The starting design is an antibody Fv set against a restriction alleviation protein of the Lar family.

Target sequence: MKPMMNDDGLLECPFCGGISAYKDYCHHRSMHNVACGDCGCGTDEWLYEEGAVKSWNTRNGHLYTADDYKQDAVERANGL

Starting design: VH: EVQLVESGGVLVKPGGSLKLSCAASGFTFDKYEMSWVRQTPEKRLEWVATILDDGSYQYYTDDVKGRFTVSRDNARNNLFLQMSHLRSEDTGIYYCSRFKPHKGFDFWGRGTTLTVSS VL: DIQMTQSPTSLSVSVGETVTITCRISENVFGYLAWYQQKEGKSPQLLVYAASNLADGVPSRFSGSGSGTQYSLKINSLQSEDFGNYYCQHYFDYPFTFGGGTKVEIK

Predicted structure:
């Protein structure tokens, strides 16, 4: 039920389901976004990286954070 | 010494037009984003508009979109605010301010007063 | 729009007292928050940026703190030159918004 989060702290793409999302930066405009490495969809541009990450990681009004995935990290370390 | 000097504020009737100017000195003007912030008679501060350092992009508060245009002349160190369709709610002191994303509005001009009244 | 609720609306205090002004915000602004001082008849001046960094030339009796949705400005041992209006402001996302202000008066 909970979306997958990749090692960069970014959710699976809401359109294609891929886990290749990455943080991007436009040097000309000094703006940040998040984009899917598989299908190319992305957030609008934000003044700060935190805004871009929040925009990408919010699904159905719920913001997912690394805290939502702490138990997954514990299970991985224990071989589950 | 950093200075920002606004001018052009006057009494204007509703529906009127006006252009505000801001003369900048004492810093590298084309390295800063520039903004207009207004203060209402009730002392509330409202961000109005921001223009990028090279003038390539402008951002506006919703209340002024389609009525106000921010612009800059980097050769002459001037910032402008062209206003049209003025309303009584536009009454206030208009400050120009320089903006850096990591420091906010770190320097403000002395302001120019606009009154929109019948 | 991100709502900014500033308290108290006014304070009447004596020189040497310590004051705290609070800014509550409707959503996380990730520390992209500033405090301004405006003395009577003057323009606003930056005191604190990025929640806790003092602007150049600001006396060390001023400090900012907080994170997320709640931030504070503290004035230790208030001086007579510190009376005026104080405003919080976020610059996290457009539109930028300001708190309603706090008037600090000398008792």
């Amino acid at each position: 039920m909970k979306p997958m989060m990749n090692d960069d702290g970014l959710l699976e793409c809401p359109f294609c389901g891929g886990i290749s999302a990455y943080k991007d930066y436009c040097h000309h405009r000094s703006m940040h976004n998040v984009a899917c490495g598989d299908c190319g969809c992305g957030t609008d541009e934000w003044l700060y990286e935190e805004g871009a990450v929040k925009s990408w990681n919010t699904r159905n009004g719920h913001l997912y954070t690394a805290d939502d995935y702490k138990q997954d990290a514990v299970e991985r370390a224990n071989g589950l | 010494e950093v200075q920002l000097v606004e001018s052009g504020g006057v009494l204007v009737k509703p529906g009127g037009s006006l252009k505000l100017s801001c003369a900048a000195s004492g810093f590298t003007f084309d390295k800063y984003e520039m903004s207009w912030v207004r203060q209402t008679p009730e002392k509330r501060l409202e961000w109005v508009a921001t223009i990028l350092d090279d003038g390539s992009y402008q951002y506006y508060t919703d209340d002024v979109k389609g009525r106000f245009t921010v612009s800059r002349d980097n050769a002459r160190n001037n910032l402008f605010l062209q206003m049209s369709h003025l309303r009584s709610e536009d009454t206030g002191i208009y400050y120009c301010s320089r903006f850096k994303p990591h420091k906010g509005f770190d320097f403000w001009g002395r302001g120019t007063t606009l009154t929109v009244s019948s | 729009d991100i709502q900014m609720t500033q308290s108290p609306t006014s304070l009447s205090v004596s020189v040497g007292e310590t004051v705290t002004i609070t800014c509550r915000i409707s959503e996380n602004v990730f520390g992209y928050l500033a405090w301004y001082q405006q003395k009577e008849g003057k323009s606003p001046q930056l005191l604190v940026y990025a929640a806790s960094n003092l602007a150049d030339g600001v006396p060390s009796r001023f400090s900012g703190s907080g994170s997320g949705t709640q931030y504070s400005l503290k004035i230790n041992s208030l001086q007579s030159e510190d009376f005026g209006n104080y405003y919080c402001q976020h610059y996290f996302d457009y539109p930028f918004t300001f708190g309603g202000g706090t008037k600090v008066e000398i008792k």

Numbering is sequential along each chain. The light chain makes most of the contacts, covering the target's Trp46–Tyr48 loop and helical Glu50, Gly51 and Lys54. The heavy chain reaches target Arg29 and Tyr48. All structures and binding effects here are computed, not measured. Each variant is built on, and compared with, the best design so far, called the reference.

## Variant 1

Light-chain Phe30 rests on target Glu50, Tyr91 on Tyr48, and Tyr94 on Leu47. How does changing phenylalanine 30 to leucine, tyrosine 91 to methionine and tyrosine 94 to asparagine alter the interaction?

The predicted interaction is diminished, and no reliable pose emerges. Removing these aromatic rings together probably costs too much packing.

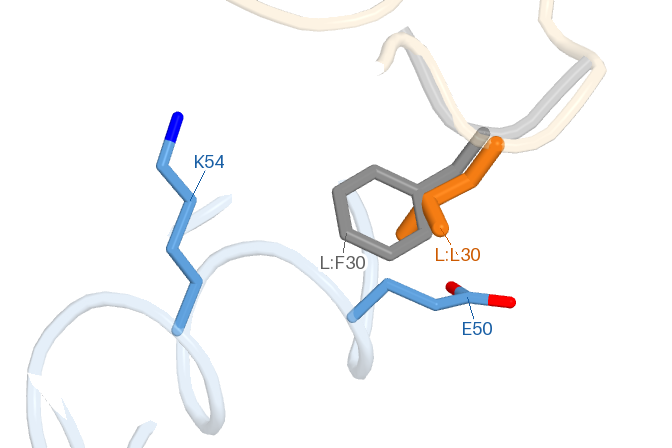
Light-chain phenylalanine 30 to leucine, overlaid on the reference pose near target Glu50 and Lys54, with the old side chain gray, the new orange and target residues blue. Dashes in these pictures mark polar contacts in a single prediction; the text counts only contacts that most of the models share.

## Variant 2

Light-chain Phe92 lies against target Glu50 and Gly51, and Tyr94 against Leu47. Is phenylalanine 92 to valine, with tyrosine 94 to phenylalanine, a gain, a loss or neutral?

A predicted loss, with uncertain placement. Glycine leaves room for a broad ring that valine may not replace, though the missing hydroxyl at 94 could also matter.

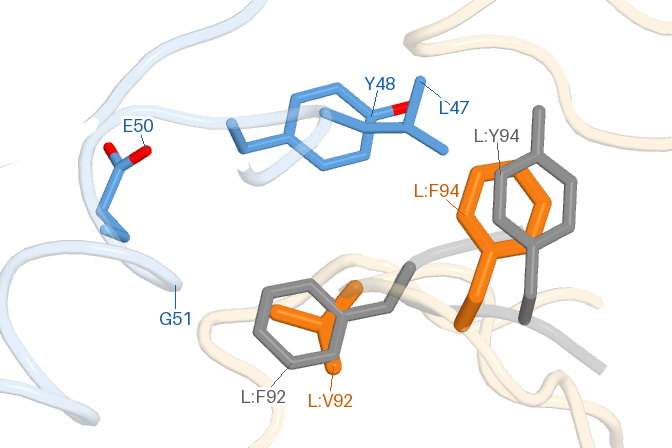
Light-chain phenylalanine 92 to valine and tyrosine 94 to phenylalanine, near target Leu47, Tyr48, Glu50 and Gly51.

## Variant 3

Heavy-chain Asp54 grazes target His28, while light-chain Phe30 and Phe92 meet the helix. Does binding survive aspartate 54 to proline, phenylalanine 30 to valine and phenylalanine 92 to methionine intact?

No, it is predicted to weaken. Without a dependable pose, lost helix packing and a proline-strained loop are both plausible causes.

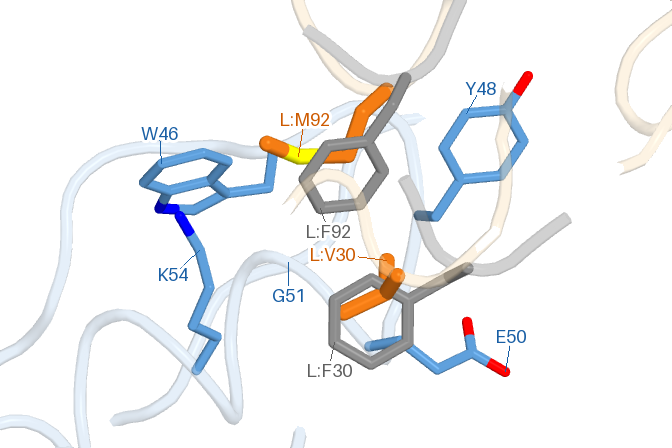
Light-chain phenylalanine 92 to methionine and phenylalanine 30 to valine, near target Trp46, Tyr48, Glu50, Gly51 and Lys54.

## Variant 4

Neither heavy-chain Asp30 nor light-chain Val29 steadily touches the target. What do aspartate 30 to serine and valine 29 to isoleucine do to the interaction?

They leave it essentially unaltered in the prediction, likely because the new residues also make no lasting contact. The reference stays.

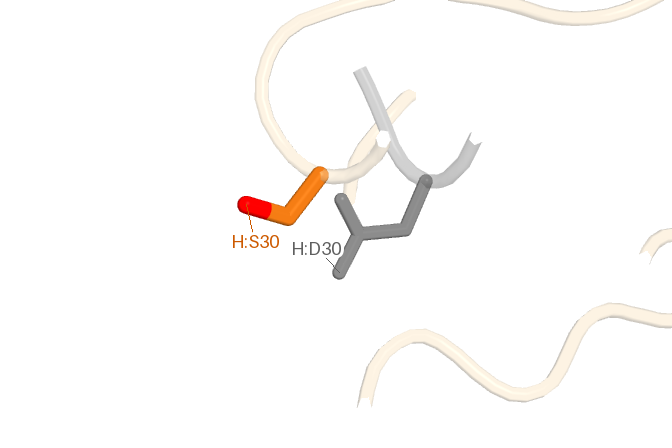
Heavy-chain aspartate 30 to serine, with no target residue close enough to draw.

## Variant 5

Heavy-chain His102 brushes target Tyr48, light-chain Tyr91 packs and backbone-bonds to it, and light-chain Phe92 covers Gly51. Are histidine 102 to isoleucine, tyrosine 91 to tryptophan and phenylalanine 92 to asparagine a gain, a loss or neutral?

A computed loss, with no settled pose. Tryptophan may crowd Tyr48, and asparagine offers little nonpolar surface.

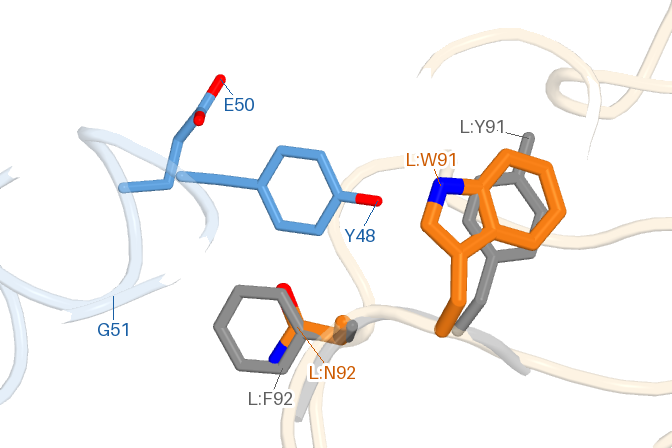
Light-chain phenylalanine 92 to asparagine and tyrosine 91 to tryptophan, overlaid on the reference pose near target Tyr48, Glu50 and Gly51.

## Variant 6

Heavy-chain Gln58 has no regular target partner, and light-chain Asp93 leans on target Trp46. Does binding survive glutamine 58 to glutamate and aspartate 93 to glutamine intact?

Yes, predicted binding is about the same. Gln93 keeps the Trp46 contact, suggesting that charge is dispensable there. Contacts appear elsewhere with target His28, Met31 and Trp46, without clear benefit, so the reference stays.

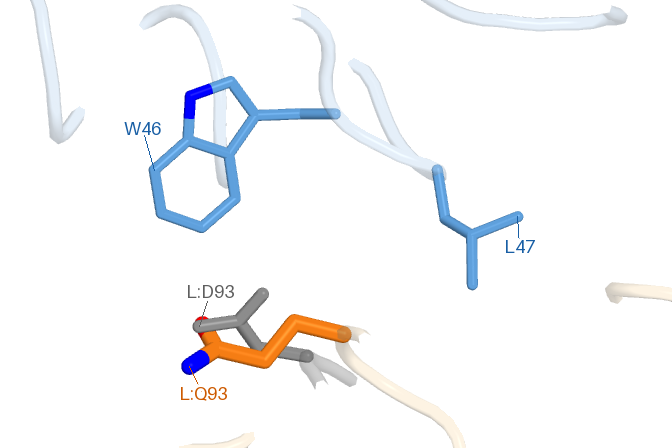
Light-chain aspartate 93 to glutamine, near target Trp46 and Leu47.

## Variant 7

Light-chain Tyr32 packs against target Tyr48 and Glu50 and hydrogen-bonds to Glu50, while Asp93 touches Trp46. How do tyrosine 32 to isoleucine and aspartate 93 to leucine affect the interaction?

The modelled interaction is diminished and the pose unresolved. Isoleucine has neither ring nor hydroxyl, a likely cost, though leucine may share the blame.

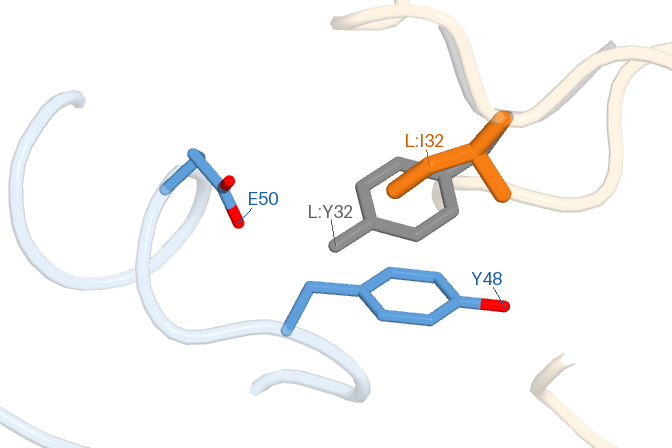
Light-chain tyrosine 32 to isoleucine, overlaid on the reference pose near target Tyr48 and Glu50.

## Variant 8

Heavy-chain Pro101 packs and backbone-bonds to target Tyr48, and light-chain Phe30 contacts Glu50. Is proline 101 to glycine, with phenylalanine 30 to leucine, a gain, a loss or neutral?

A predicted gain, and this becomes the reference. Gly101 keeps only the backbone bond, while Leu30 touches both Glu50 and Lys54. Heavy-chain Leu52, Ser56 and Tyr57 gain contacts at target His28 and Ser30, although light-chain Glu27 loses its salt bridge to Lys54.

A more flexible loop may let the Fv settle differently, but neither edit is tested alone. Leu30 also appears in variant 1, which points to the other edits there as the problem.

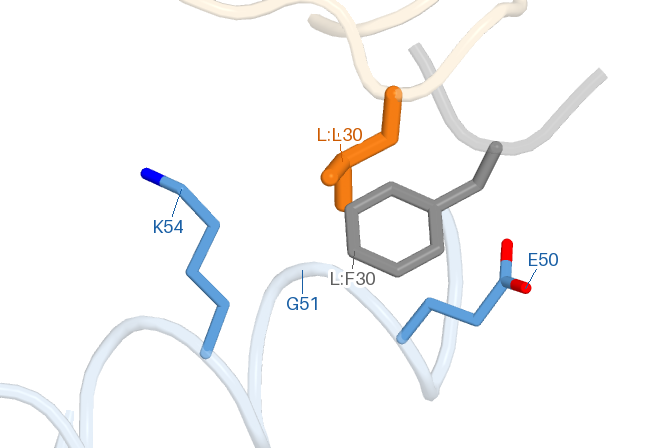
Light-chain phenylalanine 30 to leucine, near target Glu50, Gly51 and Lys54.

## Variant 9

Heavy-chain Leu52 sits on target Arg29 and Ser30, light-chain Asn28 on Lys54, and light-chain Tyr94 on Leu47. Does binding survive leucine 52 to proline, asparagine 28 to threonine and tyrosine 94 to asparagine intact?

No, predicted binding weakens sharply, leaving no trustworthy pose. Proline may distort its loop, and asparagine may leave Leu47 poorly covered.

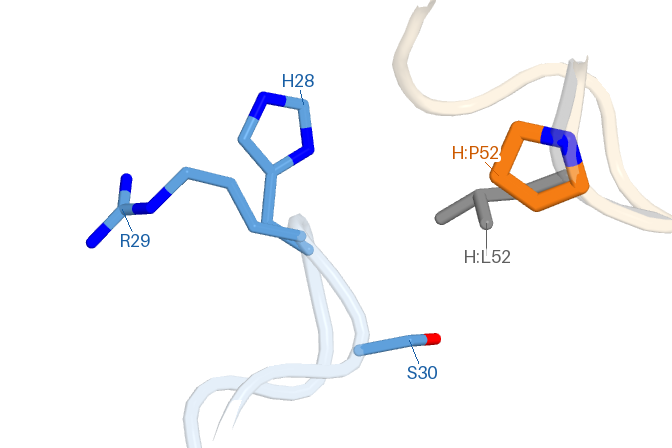
Heavy-chain leucine 52 to proline, overlaid on the reference pose near target His28, Arg29 and Ser30.

## Variant 10

Heavy-chain Asp30 and light-chain Val29 still lack steady target contacts. How do aspartate 30 to serine and valine 29 to isoleucine alter the current reference's interaction?

It is computed to be roughly unaltered. Again neither replacement engages the target, and the pair is set aside.

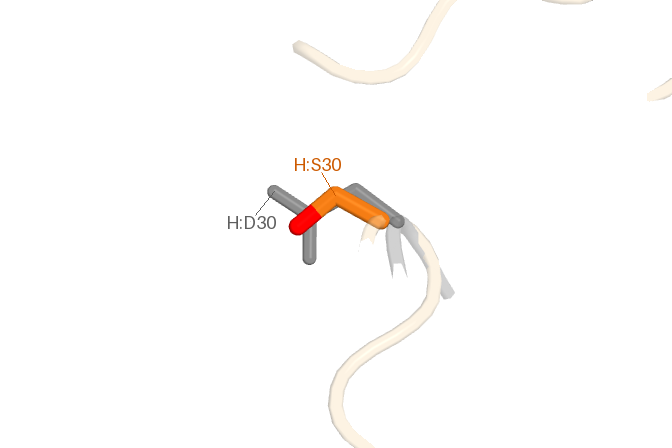
Heavy-chain aspartate 30 to serine, with no target residue within drawing range.

## Variant 11

Heavy-chain Tyr59 bonds to the backbone of target Arg29 and touches Met31, while light-chain Phe92 now spans Trp46 and Gly51. Are tyrosine 59 to tryptophan and phenylalanine 92 to alanine a gain, a loss or neutral?

A large predicted loss, with no convincing placement. Tryptophan lacks the hydroxyl that likely makes the bond, and alanine probably leaves a gap.

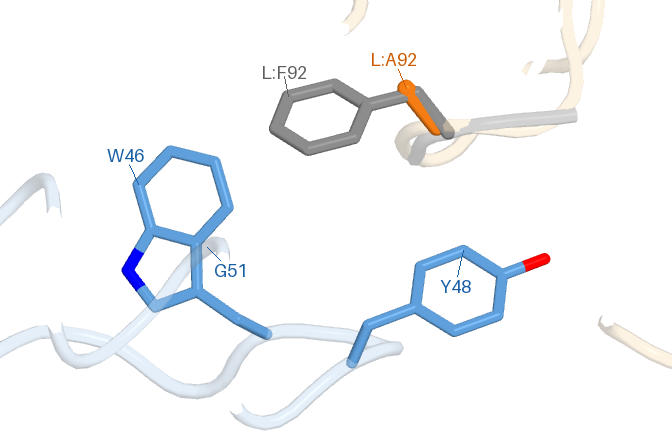
Light-chain phenylalanine 92 to alanine, overlaid on the reference pose near target Trp46, Tyr48 and Gly51.

## Variant 12

Light-chain Leu30 lies along target Glu50 and Lys54, and Phe92 along Trp46 and Gly51. Does binding survive leucine 30 to tyrosine and phenylalanine 92 to isoleucine intact?

No, it is expected to weaken greatly, and the pose is doubtful. Tyrosine may be too long here, or branched isoleucine a poor substitute for a flat ring.

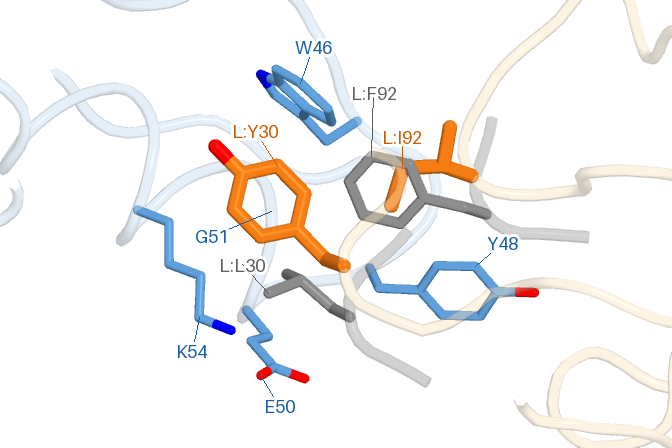
Light-chain leucine 30 to tyrosine and phenylalanine 92 to isoleucine, near target Trp46, Tyr48, Glu50, Gly51 and Lys54.

## Variant 13

Heavy-chain Lys31 makes no steady contact, and Gly101 backbone-bonds to target Tyr48. How do lysine 31 to glutamate and glycine 101 to arginine alter the interaction?

The predicted interaction is enhanced, giving a new reference. Arg101 keeps the Tyr48 bond, hydrogen-bonds to the backbones of target Ser30 and Leu47, and packs against all three. Its length and hydrogen-bond donors suit bridging these separate segments. Glu31 stays out of contact, so arginine is the likelier cause.

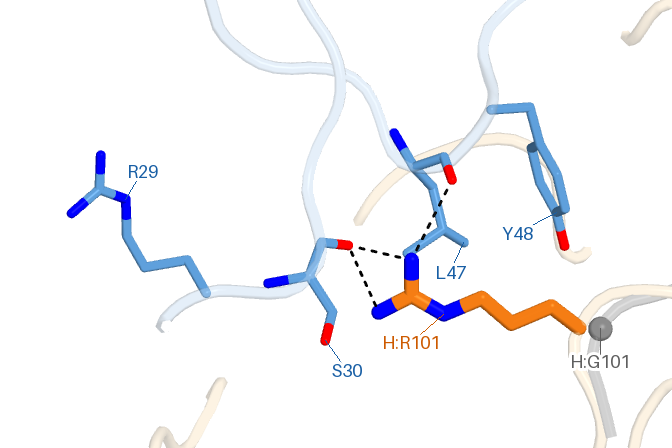
Heavy-chain glycine 101 to arginine, near target Arg29, Ser30, Leu47 and Tyr48.

## Variant 14

Heavy-chain Ser56 bonds to the backbone of target His28, and Phe99 skims Tyr48. Are serine 56 to histidine and phenylalanine 99 to serine a gain, a loss or neutral?

A large computed loss. Neither new residue holds a contact. Heavy-chain Leu52 and Arg101 stop packing against target Ser30, and Tyr59 loses its Arg29 bond. Histidine may not fit serine's place, or Phe99 may have braced its loop.

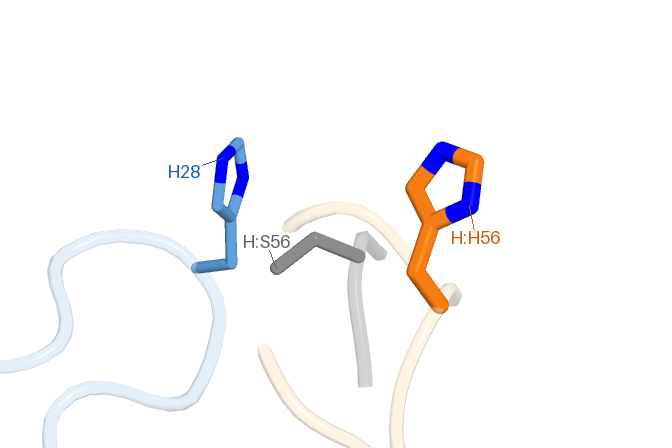
Heavy-chain serine 56 to histidine, near target His28.

## Variant 15

Heavy-chain Lys100 and light-chain Val29 have no steady target partners, while light-chain Asp93 rests on Trp46. Does binding survive lysine 100 to aspartate, valine 29 to isoleucine and aspartate 93 to asparagine intact?

Yes, and it is predicted to improve, so these edits are kept. Asn93 retains Trp46 and hydrogen-bonds to the backbones of target Glu45 and Leu47. Heavy-chain Phe99 gains Leu47 and light-chain Tyr94 gains Met31, while heavy-chain Arg101 stops packing against Tyr48.

Asparagine's amide can donate hydrogen bonds that aspartate cannot, and the longer glutamine tried earlier may be misplaced for them. Asp100 and Ile29 remain out of contact but could help indirectly.

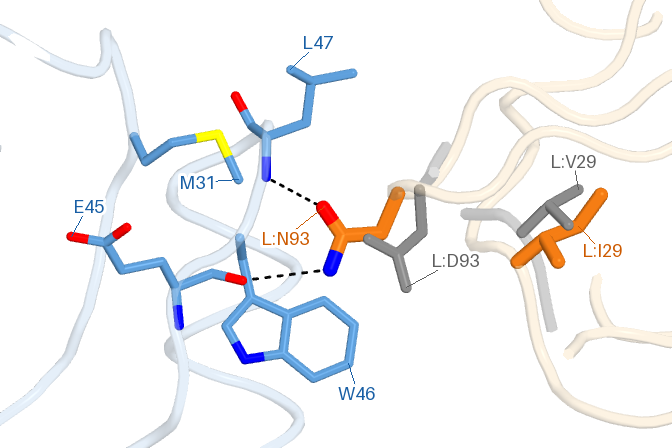
Light-chain aspartate 93 to asparagine and valine 29 to isoleucine, near target Met31, Glu45, Trp46 and Leu47.

## What this target wants

The best design overall is variant 15: VH: EVQLVESGGVLVKPGGSLKLSCAASGFTFDEYEMSWVRQTPEKRLEWVATILDDGSYQYYTDDVKGRFTVSRDNARNNLFLQMSHLRSEDTGIYYCSRFDRHKGFDFWGRGTTLTVSS VL: DIQMTQSPTSLSVSVGETVTITCRISENILGYLAWYQQKEGKSPQLLVYAASNLADGVPSRFSGSGSGTQYSLKINSLQSEDFGNYYCQHYFNYPFTFGGGTKVEIK

It carries heavy-chain Glu31, Asp100 and Arg101 and light-chain Ile29, Leu30 and Asn93. Its predicted binding is far better than the start's, with moderate confidence in the interface.

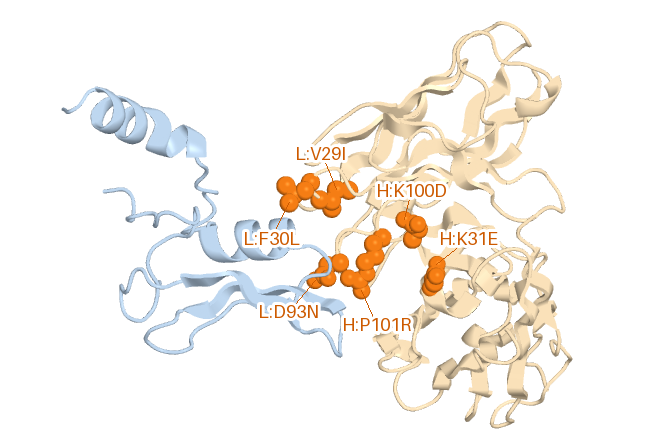
The final complex, with the target pale blue, the binder pale orange and side chains differing from the start as orange spheres.

The predictions favor hydrogen bonds to the target's backbone: heavy-chain Ser56 and Tyr59 at His28 and Arg29, long heavy-chain Arg101 between Ser30 and Leu47, and a short amide at light-chain 93. They also favor light-chain aromatics at 32, 91, 92 and 94 around target Trp46–Gly51, with leucine at light-chain 30 against the helix and at heavy-chain 52 against Arg29 and Ser30.

They disfavor proline at heavy-chain 52 or 54, bulkier residues at heavy-chain 56 or 59, and replacing those light-chain aromatics, especially Phe92. Each warning comes from combined edits, so the individual costs remain uncertain.